# Nanobody variants against acetolactate synthase from Xanthomonadales

Target sequence (possibly a single domain of the enzyme): MRRMSCSLVLALDRAEGALLRVLGTIERRGWDVLAVNAASDAQAYTVNLTLGGSRDPEILCRQLQRLVDVQEVRLVGEG

Starting nanobody, numbered sequentially along the chain: EVQLVESGGGLVQPGGSLTLSCAASGFTVSRQAVAWYRQAPGKKRELVAGIYSDGTTKYMDSVKGRFTISRDNAKNSVYLQMNSLRAEDTAVYYCARVIVYEGSDRWEADSWGQGTLVTVSS

Co-folded model of the target and the binder:
């Protein structure tokens, strides 16, 4: 199975620990976190991620969408 | 529990207009991507228009310039304004909460409403 990279944009709740919980879930699901860029505003925490792995990124997106901390999931690229 | 309730469908003449409404509960429309889909008899359900959490919008080519998606955050509702309606717009219209796959230009629904019928006929 060929190793790939993917890029996600997540909107998270502004709850304490939300980013750390989401990153932990991503790693437990077998993805390497290669880059993180996070910014917050009054409504949400926007996180841009570059991930590495050989698993189906759409499965990851469905898993993330179910998390209480996650408002929106966008898969913006696959490499 | 996530619920989406569509309304506003009906019978309209070609060239006419309708406004569809989607009342959402169990999630906040301003914090998730929401989309309208439609399904004509014998056809697959297809994405019509979507609105991201940040308010940016997307439309299928055949409805650009005729349809407008919008939302009212105070009412937790999403709308589809349909103008210059054509016979081929006849379908059941569905509101959905979605995951966006931008590289493949796909929006995947994880929750649906019951649908509202739009019939465009003279």
């Amino acid at each position: 199975m060929r190793r790939m990279s993917c890029s996600l944009v997540l909107a998270l709740d502004r709850a304490e620990g939300a980013l750390l919980r989401v990153l932990g879930t991503i790693e437990r699901r077998g993805w390497d976190v290669l880059a993180v860029n996070a910014a917050s505003d009054a409504q949400a925490y926007t996180v841009n991620l570059t991930l590495g792995g050989s698993r189906d990124p759409e499965i990851l997106c469905r898993q993330l969408q179910r998390l209480v901390d996650v408002q929106e999931v966008r898969l913006v690229g696959e490499g | 529990e996530v619920q989406l309730v569509e309304s506003g469908g009906g019978l309209v003449q070609p060239g006419g207009s309708l406004t569809l409404s989607c009342a959402a509960s169990g999630f906040t429309v301003s914090r998730q991507a929401v989309a309208w889909y439609r399904q004509a008899p014998g056809k697959k359900r297809e994405l019509v228009a979507g609105i991201y959490s940040d308010g940016t919008t997307k439309y299928m080519d055949s409805v650009k310039g005729r349809f407008t998606i919008s939302r009212d955050n105070a009412k937790n509702s999403v709308y589809l304004q349909m103008n210059s309606l054509r016979a081929e717009d006849t379908a059941v219209y569905y509101c959905a909460r979605v995951i966006v796959y931008e590289g493949s230009d796909r929006w995947e629904a994880d929750s649906w409403g019951q649908g509202t019928l739009v019939t465009v006929s003279s």

All structures and binding effects described here were predicted by computation, and none was measured in an experiment.

## CDR2, CDR3 and the target's helix

The first mutant, S53R+I99L, edited CDR2 and CDR3 together and underperformed the starting design in silico. In that design, binder S53 hydrogen-bonded to target E72 through both backbone and side chain, while binder I99 rested against target V73 and the helix residues C61, R62 and Q65. The mutant could not be placed reliably on the target, and the loss could not be assigned to either edit. The starting design remained the current lead.

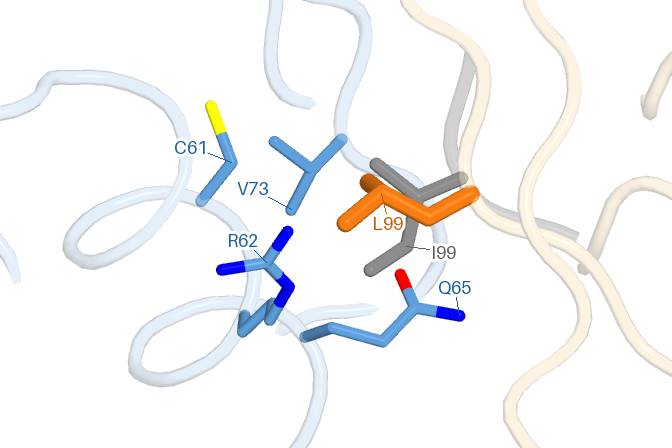
I99L beside target C61, R62, Q65 and V73, with the old side chain in gray, the new one in orange and target residues in blue. The close-ups each come from a single predicted structure, whose polar contacts are dashed; the text follows the consensus of the predictions, so the two can differ.

Y101F, in CDR3, left computed binding about level and was not kept. Phenylalanine lay against target E58, C61 and L75 just as tyrosine had, suggesting that the hydroxyl added little. A close approach between the negative charges of binder E108 and target E58 also disappeared, without evident benefit.

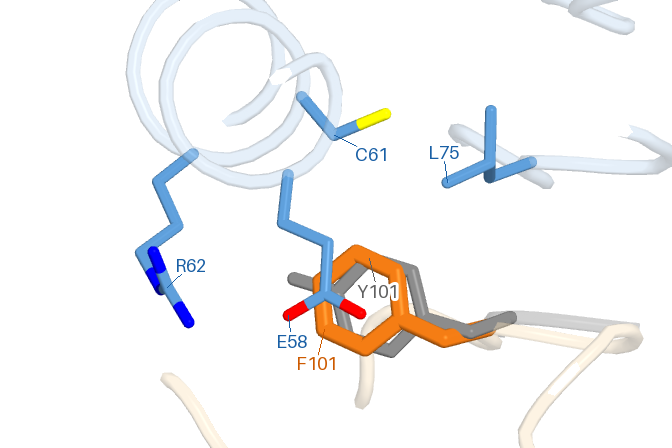
Y101F with target E58, C61, R62 and L75.

## CDR1, CDR3 and the target's strand

With R31I+G103T, computed binding went up. In CDR1, isoleucine touched target Q71, as arginine had. In CDR3, glycine had only grazed target L75 and V76, whereas threonine settled along the strand from L75 through E78 and hydrogen-bonded to E78. That wider coverage was a plausible source of the gain, although neither edit was tested alone. The double mutant became the current lead.

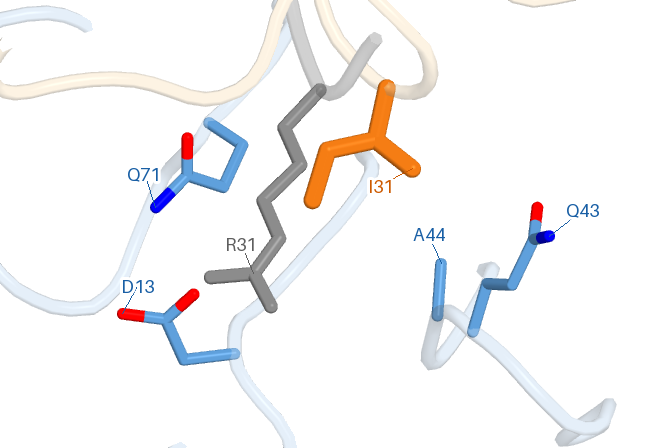
R31I with target D13, Q43, A44 and Q71.

The CDR3 mutant V100I+E102M underperformed the current lead by a wide margin in silico and was dropped. The backbone of binder V100 had paired with target V73 and L75, and that of binder E102 with L75, much as neighbouring strands pair in a sheet. V100 had also leaned on target R74, with which E102 formed a salt bridge. No dependable binding mode emerged for the mutant. Extra bulk at 100, the missing charge at 102, or both may have upset the pairing.

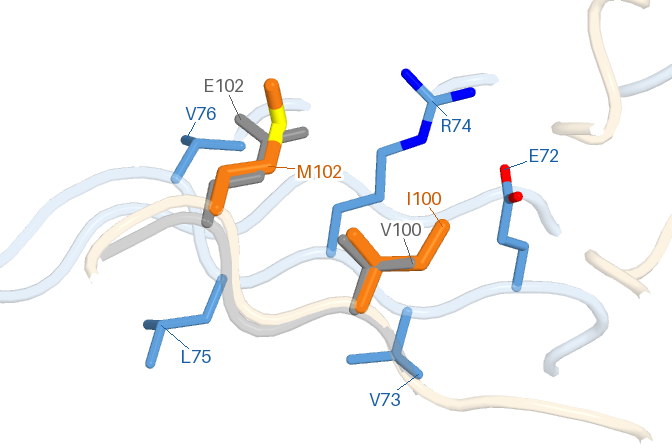
V100I+E102M along target E72, V73, R74, L75 and V76.

Computed binding fell steeply with V98Q, also in CDR3, and the valine stayed. It had only brushed target Q65, and the mutant's position on the target was uncertain, so direct contacts did not explain the loss. Valine favors an extended backbone and may have supported the loop's shape better than a flexible, polar glutamine.

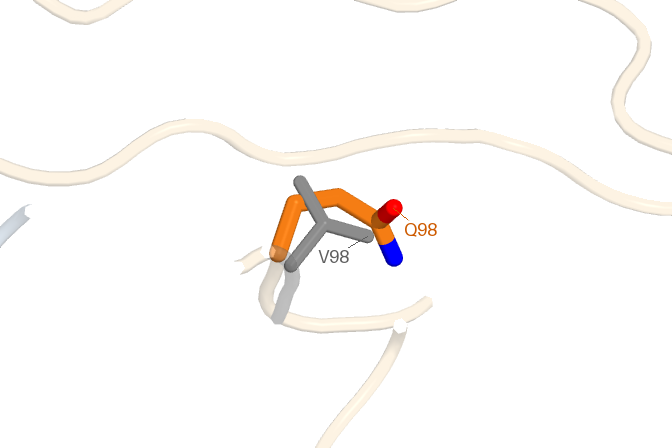
V98Q laid onto the earlier design's pose, with no target residue near enough to draw.

Q32R, in CDR1, performed on a par with the current lead in silico. Arginine preserved the contact with target Q71 and added hydrogen bonds to that side chain and to the backbone of target V70 and Q71. Such bonds may only have repaid the cost of ordering a long side chain and stripping water from it. The edit was not carried forward.

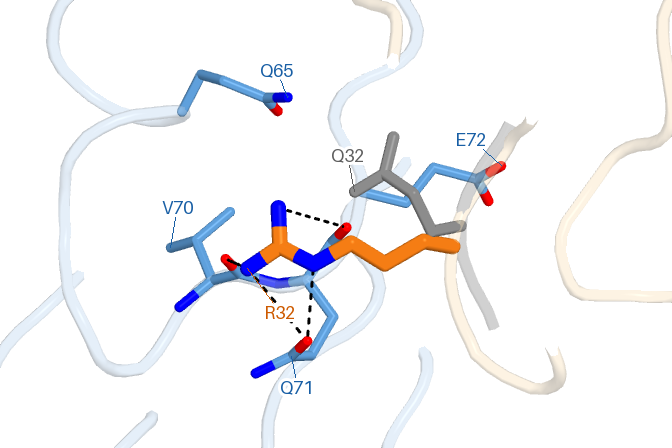
Q32R with target Q65, V70, Q71 and E72.

## CDR1 and CDR3 across helix and strand

Y101K sent computed binding sharply down and was discarded. The tyrosine had spanned target E58 and C61 on the helix and L75 on the strand, while the lysine mutant yielded no trustworthy complex. Since phenylalanine had been tolerated, the site probably needed a broad aromatic surface, which a positive charge could not replace even near the acidic E58.

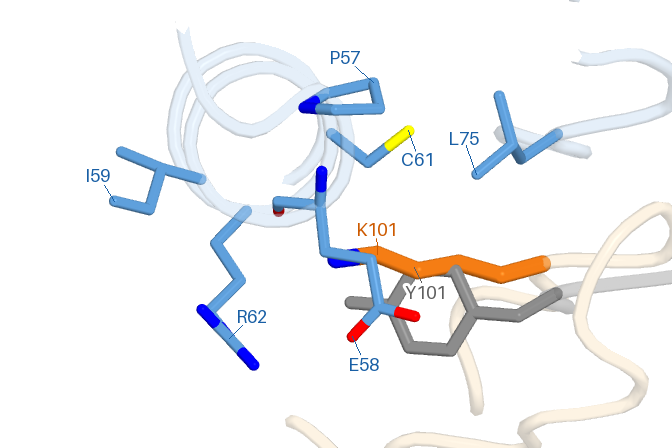
Y101K laid onto the earlier design's pose, near target E58, C61, R62 and L75.

F27Y, in CDR1, strongly outperformed the current lead in silico and took its place. Phenylalanine had made only glancing contact with target Q71, and tyrosine had no persistent partner on the target. The contacts therefore left this gain unexplained.

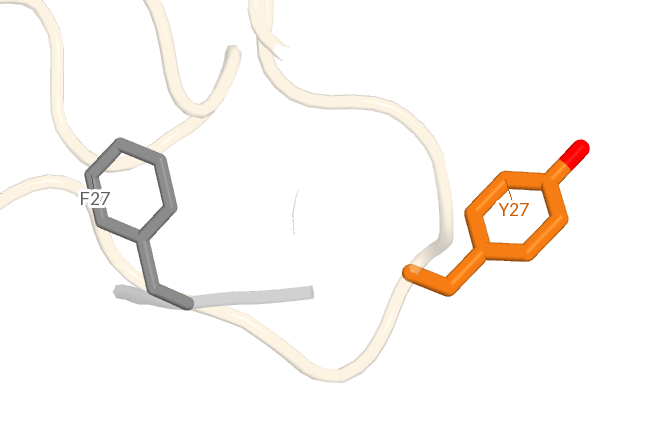
F27Y with the earlier binder laid onto the mutant's pose and no target residue near enough to draw.

With E102I in CDR3, computed binding dropped a long way, so the glutamate was retained. It had combined a salt bridge to target R74 with backbone pairing to L75 and contact with V76. The mutant had no reliable bound arrangement. This single edit showed that position 102 was sensitive in its own right, probably because a hydrophobic side chain could not complement the target's arginine.

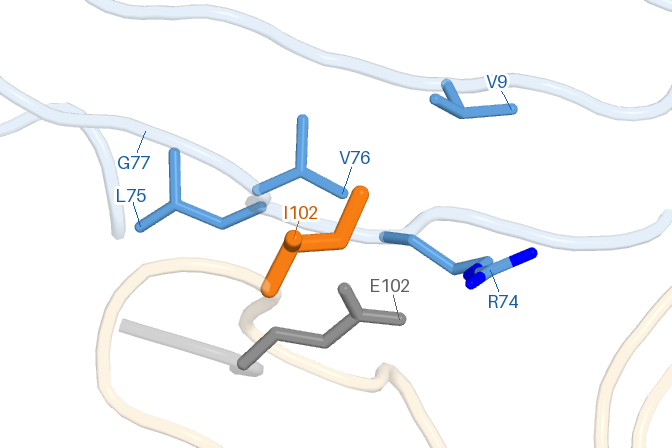
E102I laid onto the earlier design's pose, near target V9, R74, L75, V76 and G77.

R97S+I99F, both in CDR3, underperformed heavily in silico and was set aside. Binder R97 had lain against target Q65 and hydrogen-bonded to the backbone of Q65 and V70, while binder I99 had sat between helix and strand. The mutant's contacts could not be established. Serine may have been too short to reach the target backbone, or phenylalanine too large for its site, but the pair did not separate these possibilities.

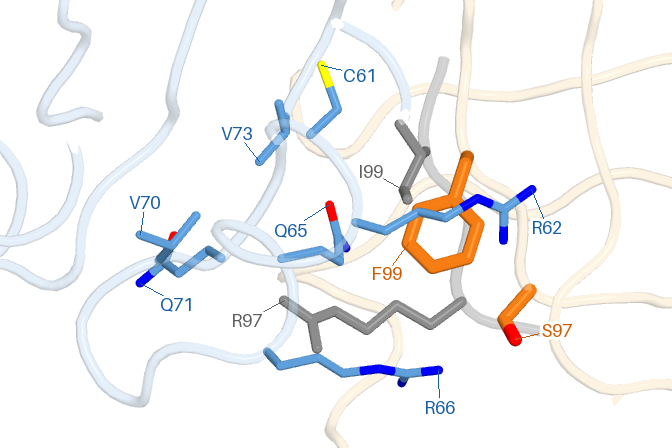
R97S+I99F with target C61, R62, Q65, V70 and V73.

Computed binding went down with Q32R+E102Q, and neither edit was kept. Binder R32 touched target E72 as well as Q71. Binder Q102 preserved the backbone pairing with target L75 and the contact with V76, but made a hydrogen bond to R74 in place of the salt bridge. Because Q32R alone had been neutral in an earlier lead, the lost charge was the likelier cause. The setback was milder than with E102I, consistent with glutamine retaining part of the polar interaction.

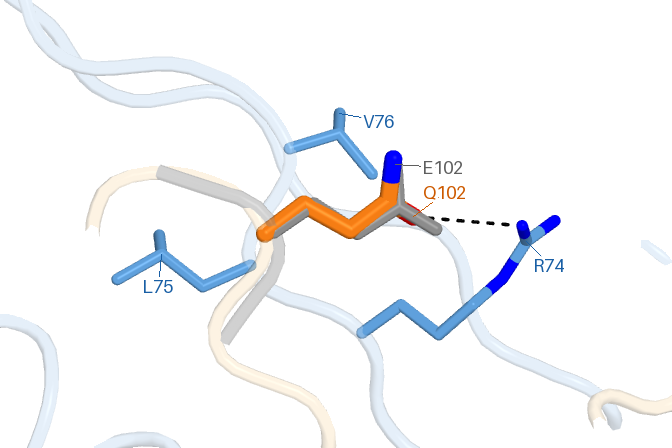
E102Q with target R74, L75 and V76.

## CDR2 and the target's strand

S53W underperformed the current lead in silico, and the serine stayed. Tryptophan kept the backbone hydrogen bond to target E72 and spread over target A11, A44 and E72, but gave up the side-chain hydrogen bond. A small hydroxyl donor apparently suited this carboxylate better than a large ring, despite the ring's added contacts.

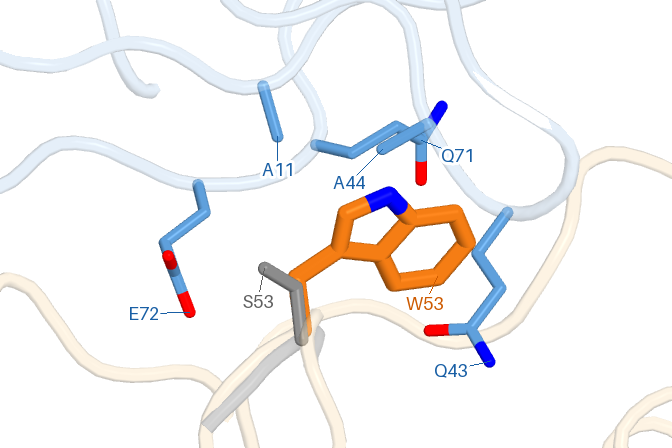
S53W with target A11, Q43, A44, Q71 and E72.

At the neighbouring position, Y52I raised computed binding, and this mutant became the current lead. Both side chains rested against target R74, and binder S30 in CDR1 gained a contact with target Q71. The smaller isoleucine may have let the nanobody seat more snugly while still covering the arginine's aliphatic stem.

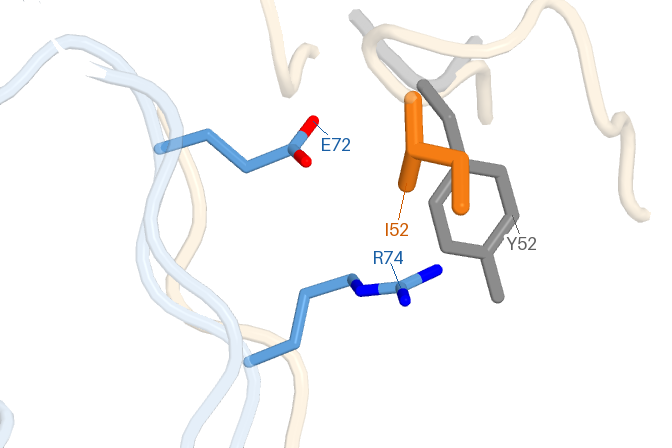
Y52I with target E72 and R74.

## CDR1, CDR3 and the target's helix

Y27F+D110T made little difference to computed binding and was not adopted. In CDR3, threonine touched and hydrogen-bonded to target Q65, as aspartate had. In CDR1, the restored F27 skimmed target Q71, and nearby contacts shifted. The backbone of binder T28 bonded to Q71, binder S30 traded its Q71 contact for a hydrogen bond to target Q43, and binder I31 met target A44.

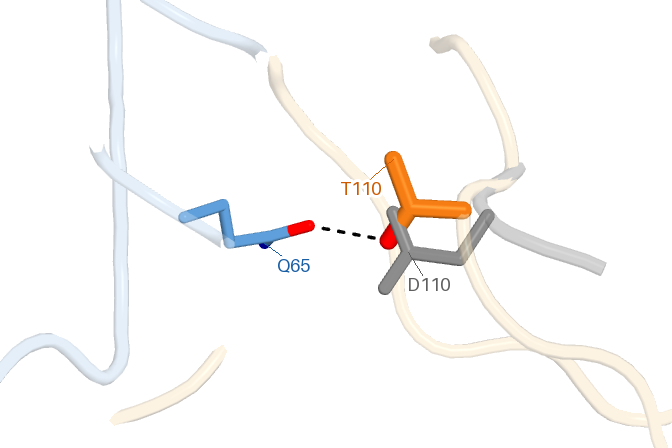
D110T, from the Y27F+D110T mutant, with target Q65.

D110T alone roughly matched the current lead in silico, so the aspartate remained. The contact and hydrogen bond with target Q65 both survived, implying that this neutral partner did not require a charged residue. Comparison with the preceding mutant also suggested that reverting Y27 cost little here, so its earlier benefit may have depended on the surrounding sequence.

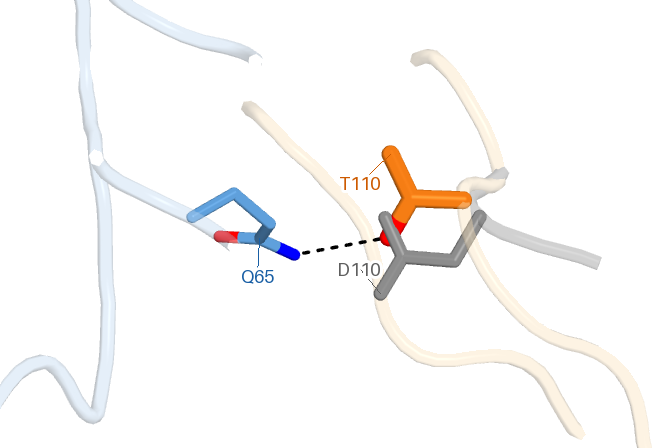
D110T as a single edit, with target Q65.

I99Y, in CDR3, brought computed binding far down and was rejected. Tyrosine still met target C61, R62 and Q65 on the helix but lost V73 on the strand. Binder D110 also lost its hydrogen bond to target Q65, while binder V29 gained a contact with target Q71. The ring probably fitted poorly where isoleucine had bridged helix and strand, in keeping with the earlier mutant containing I99F.

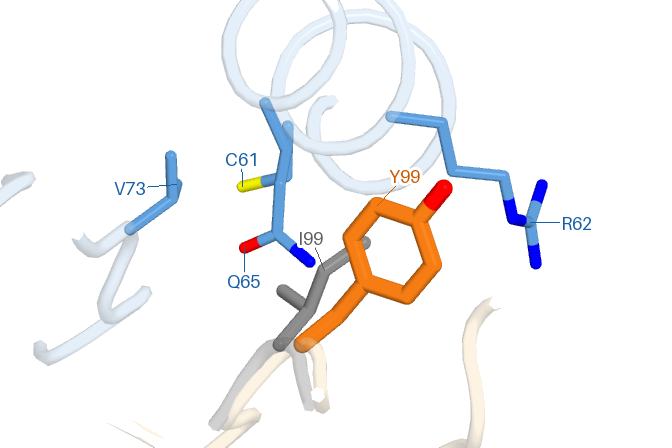
I99Y with target C61, R62, Q65 and V73.

Computed binding held about steady with R106I, further along CDR3. The salt bridge to target E58 vanished, isoleucine found no lasting contact, and binder T103 slipped away from target L75 and V76. This salt bridge seemed to contribute less than the one between binder E102 and target R74. The current lead was unchanged.

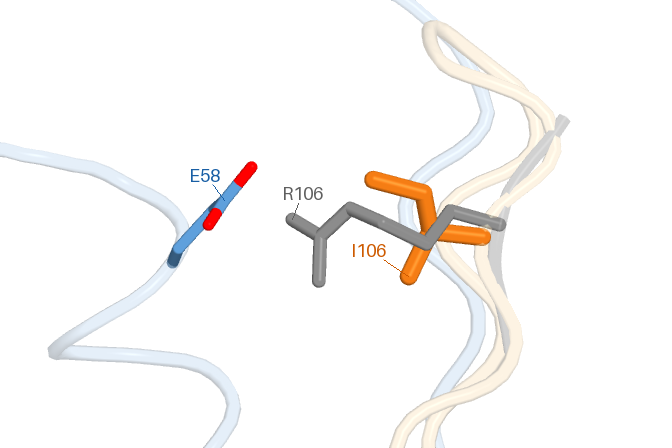
R106I with target E58.

## The whole interface

The best design overall carried F27Y+R31I+Y52I+G103T. It far outperformed the starting nanobody in silico, and its interface was predicted with confidence.

Final sequence: EVQLVESGGGLVQPGGSLTLSCAASGYTVSIQAVAWYRQAPGKKRELVAGIISDGTTKYMDSVKGRFTISRDNAKNSVYLQMNSLRAEDTAVYYCARVIVYETSDRWEADSWGQGTLVTVSS

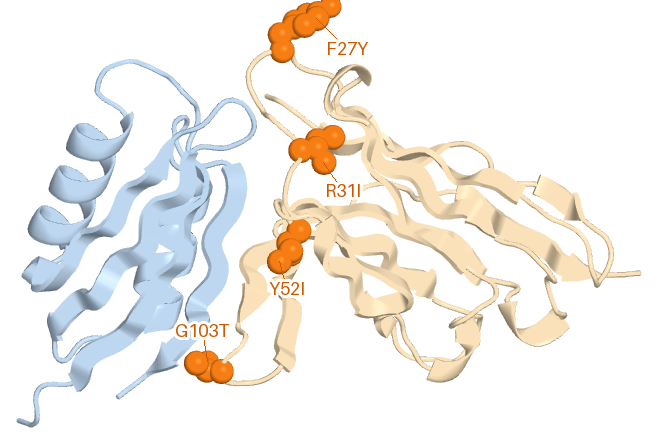
The whole final complex, with the target in pale blue, the binder in pale orange and side chains that differ from the start as orange spheres.

The predictions favored a binder whose CDR3 paired its backbone with the target strand at V73 and L75 while covering the adjacent helix. On the binder, that meant valine at 98, isoleucine at 99, an aromatic ring at 101 and glutamate at 102 facing target R74. Binder R97 and V100 bonded to the target backbone and looked worth preserving, though each was edited only in a pair. CDR2 did best with isoleucine at 52 and a small hydrogen-bonding serine at 53. Binder T103 and I31 were favored together, and Y27 helped in one background for reasons the contacts did not reveal.

Binder positions 32, 106 and 110 tolerated the single edits tried. The predictions argued against large rings at 53 or 99, glutamine at 98, lysine at 101 and removing the negative charge at 102.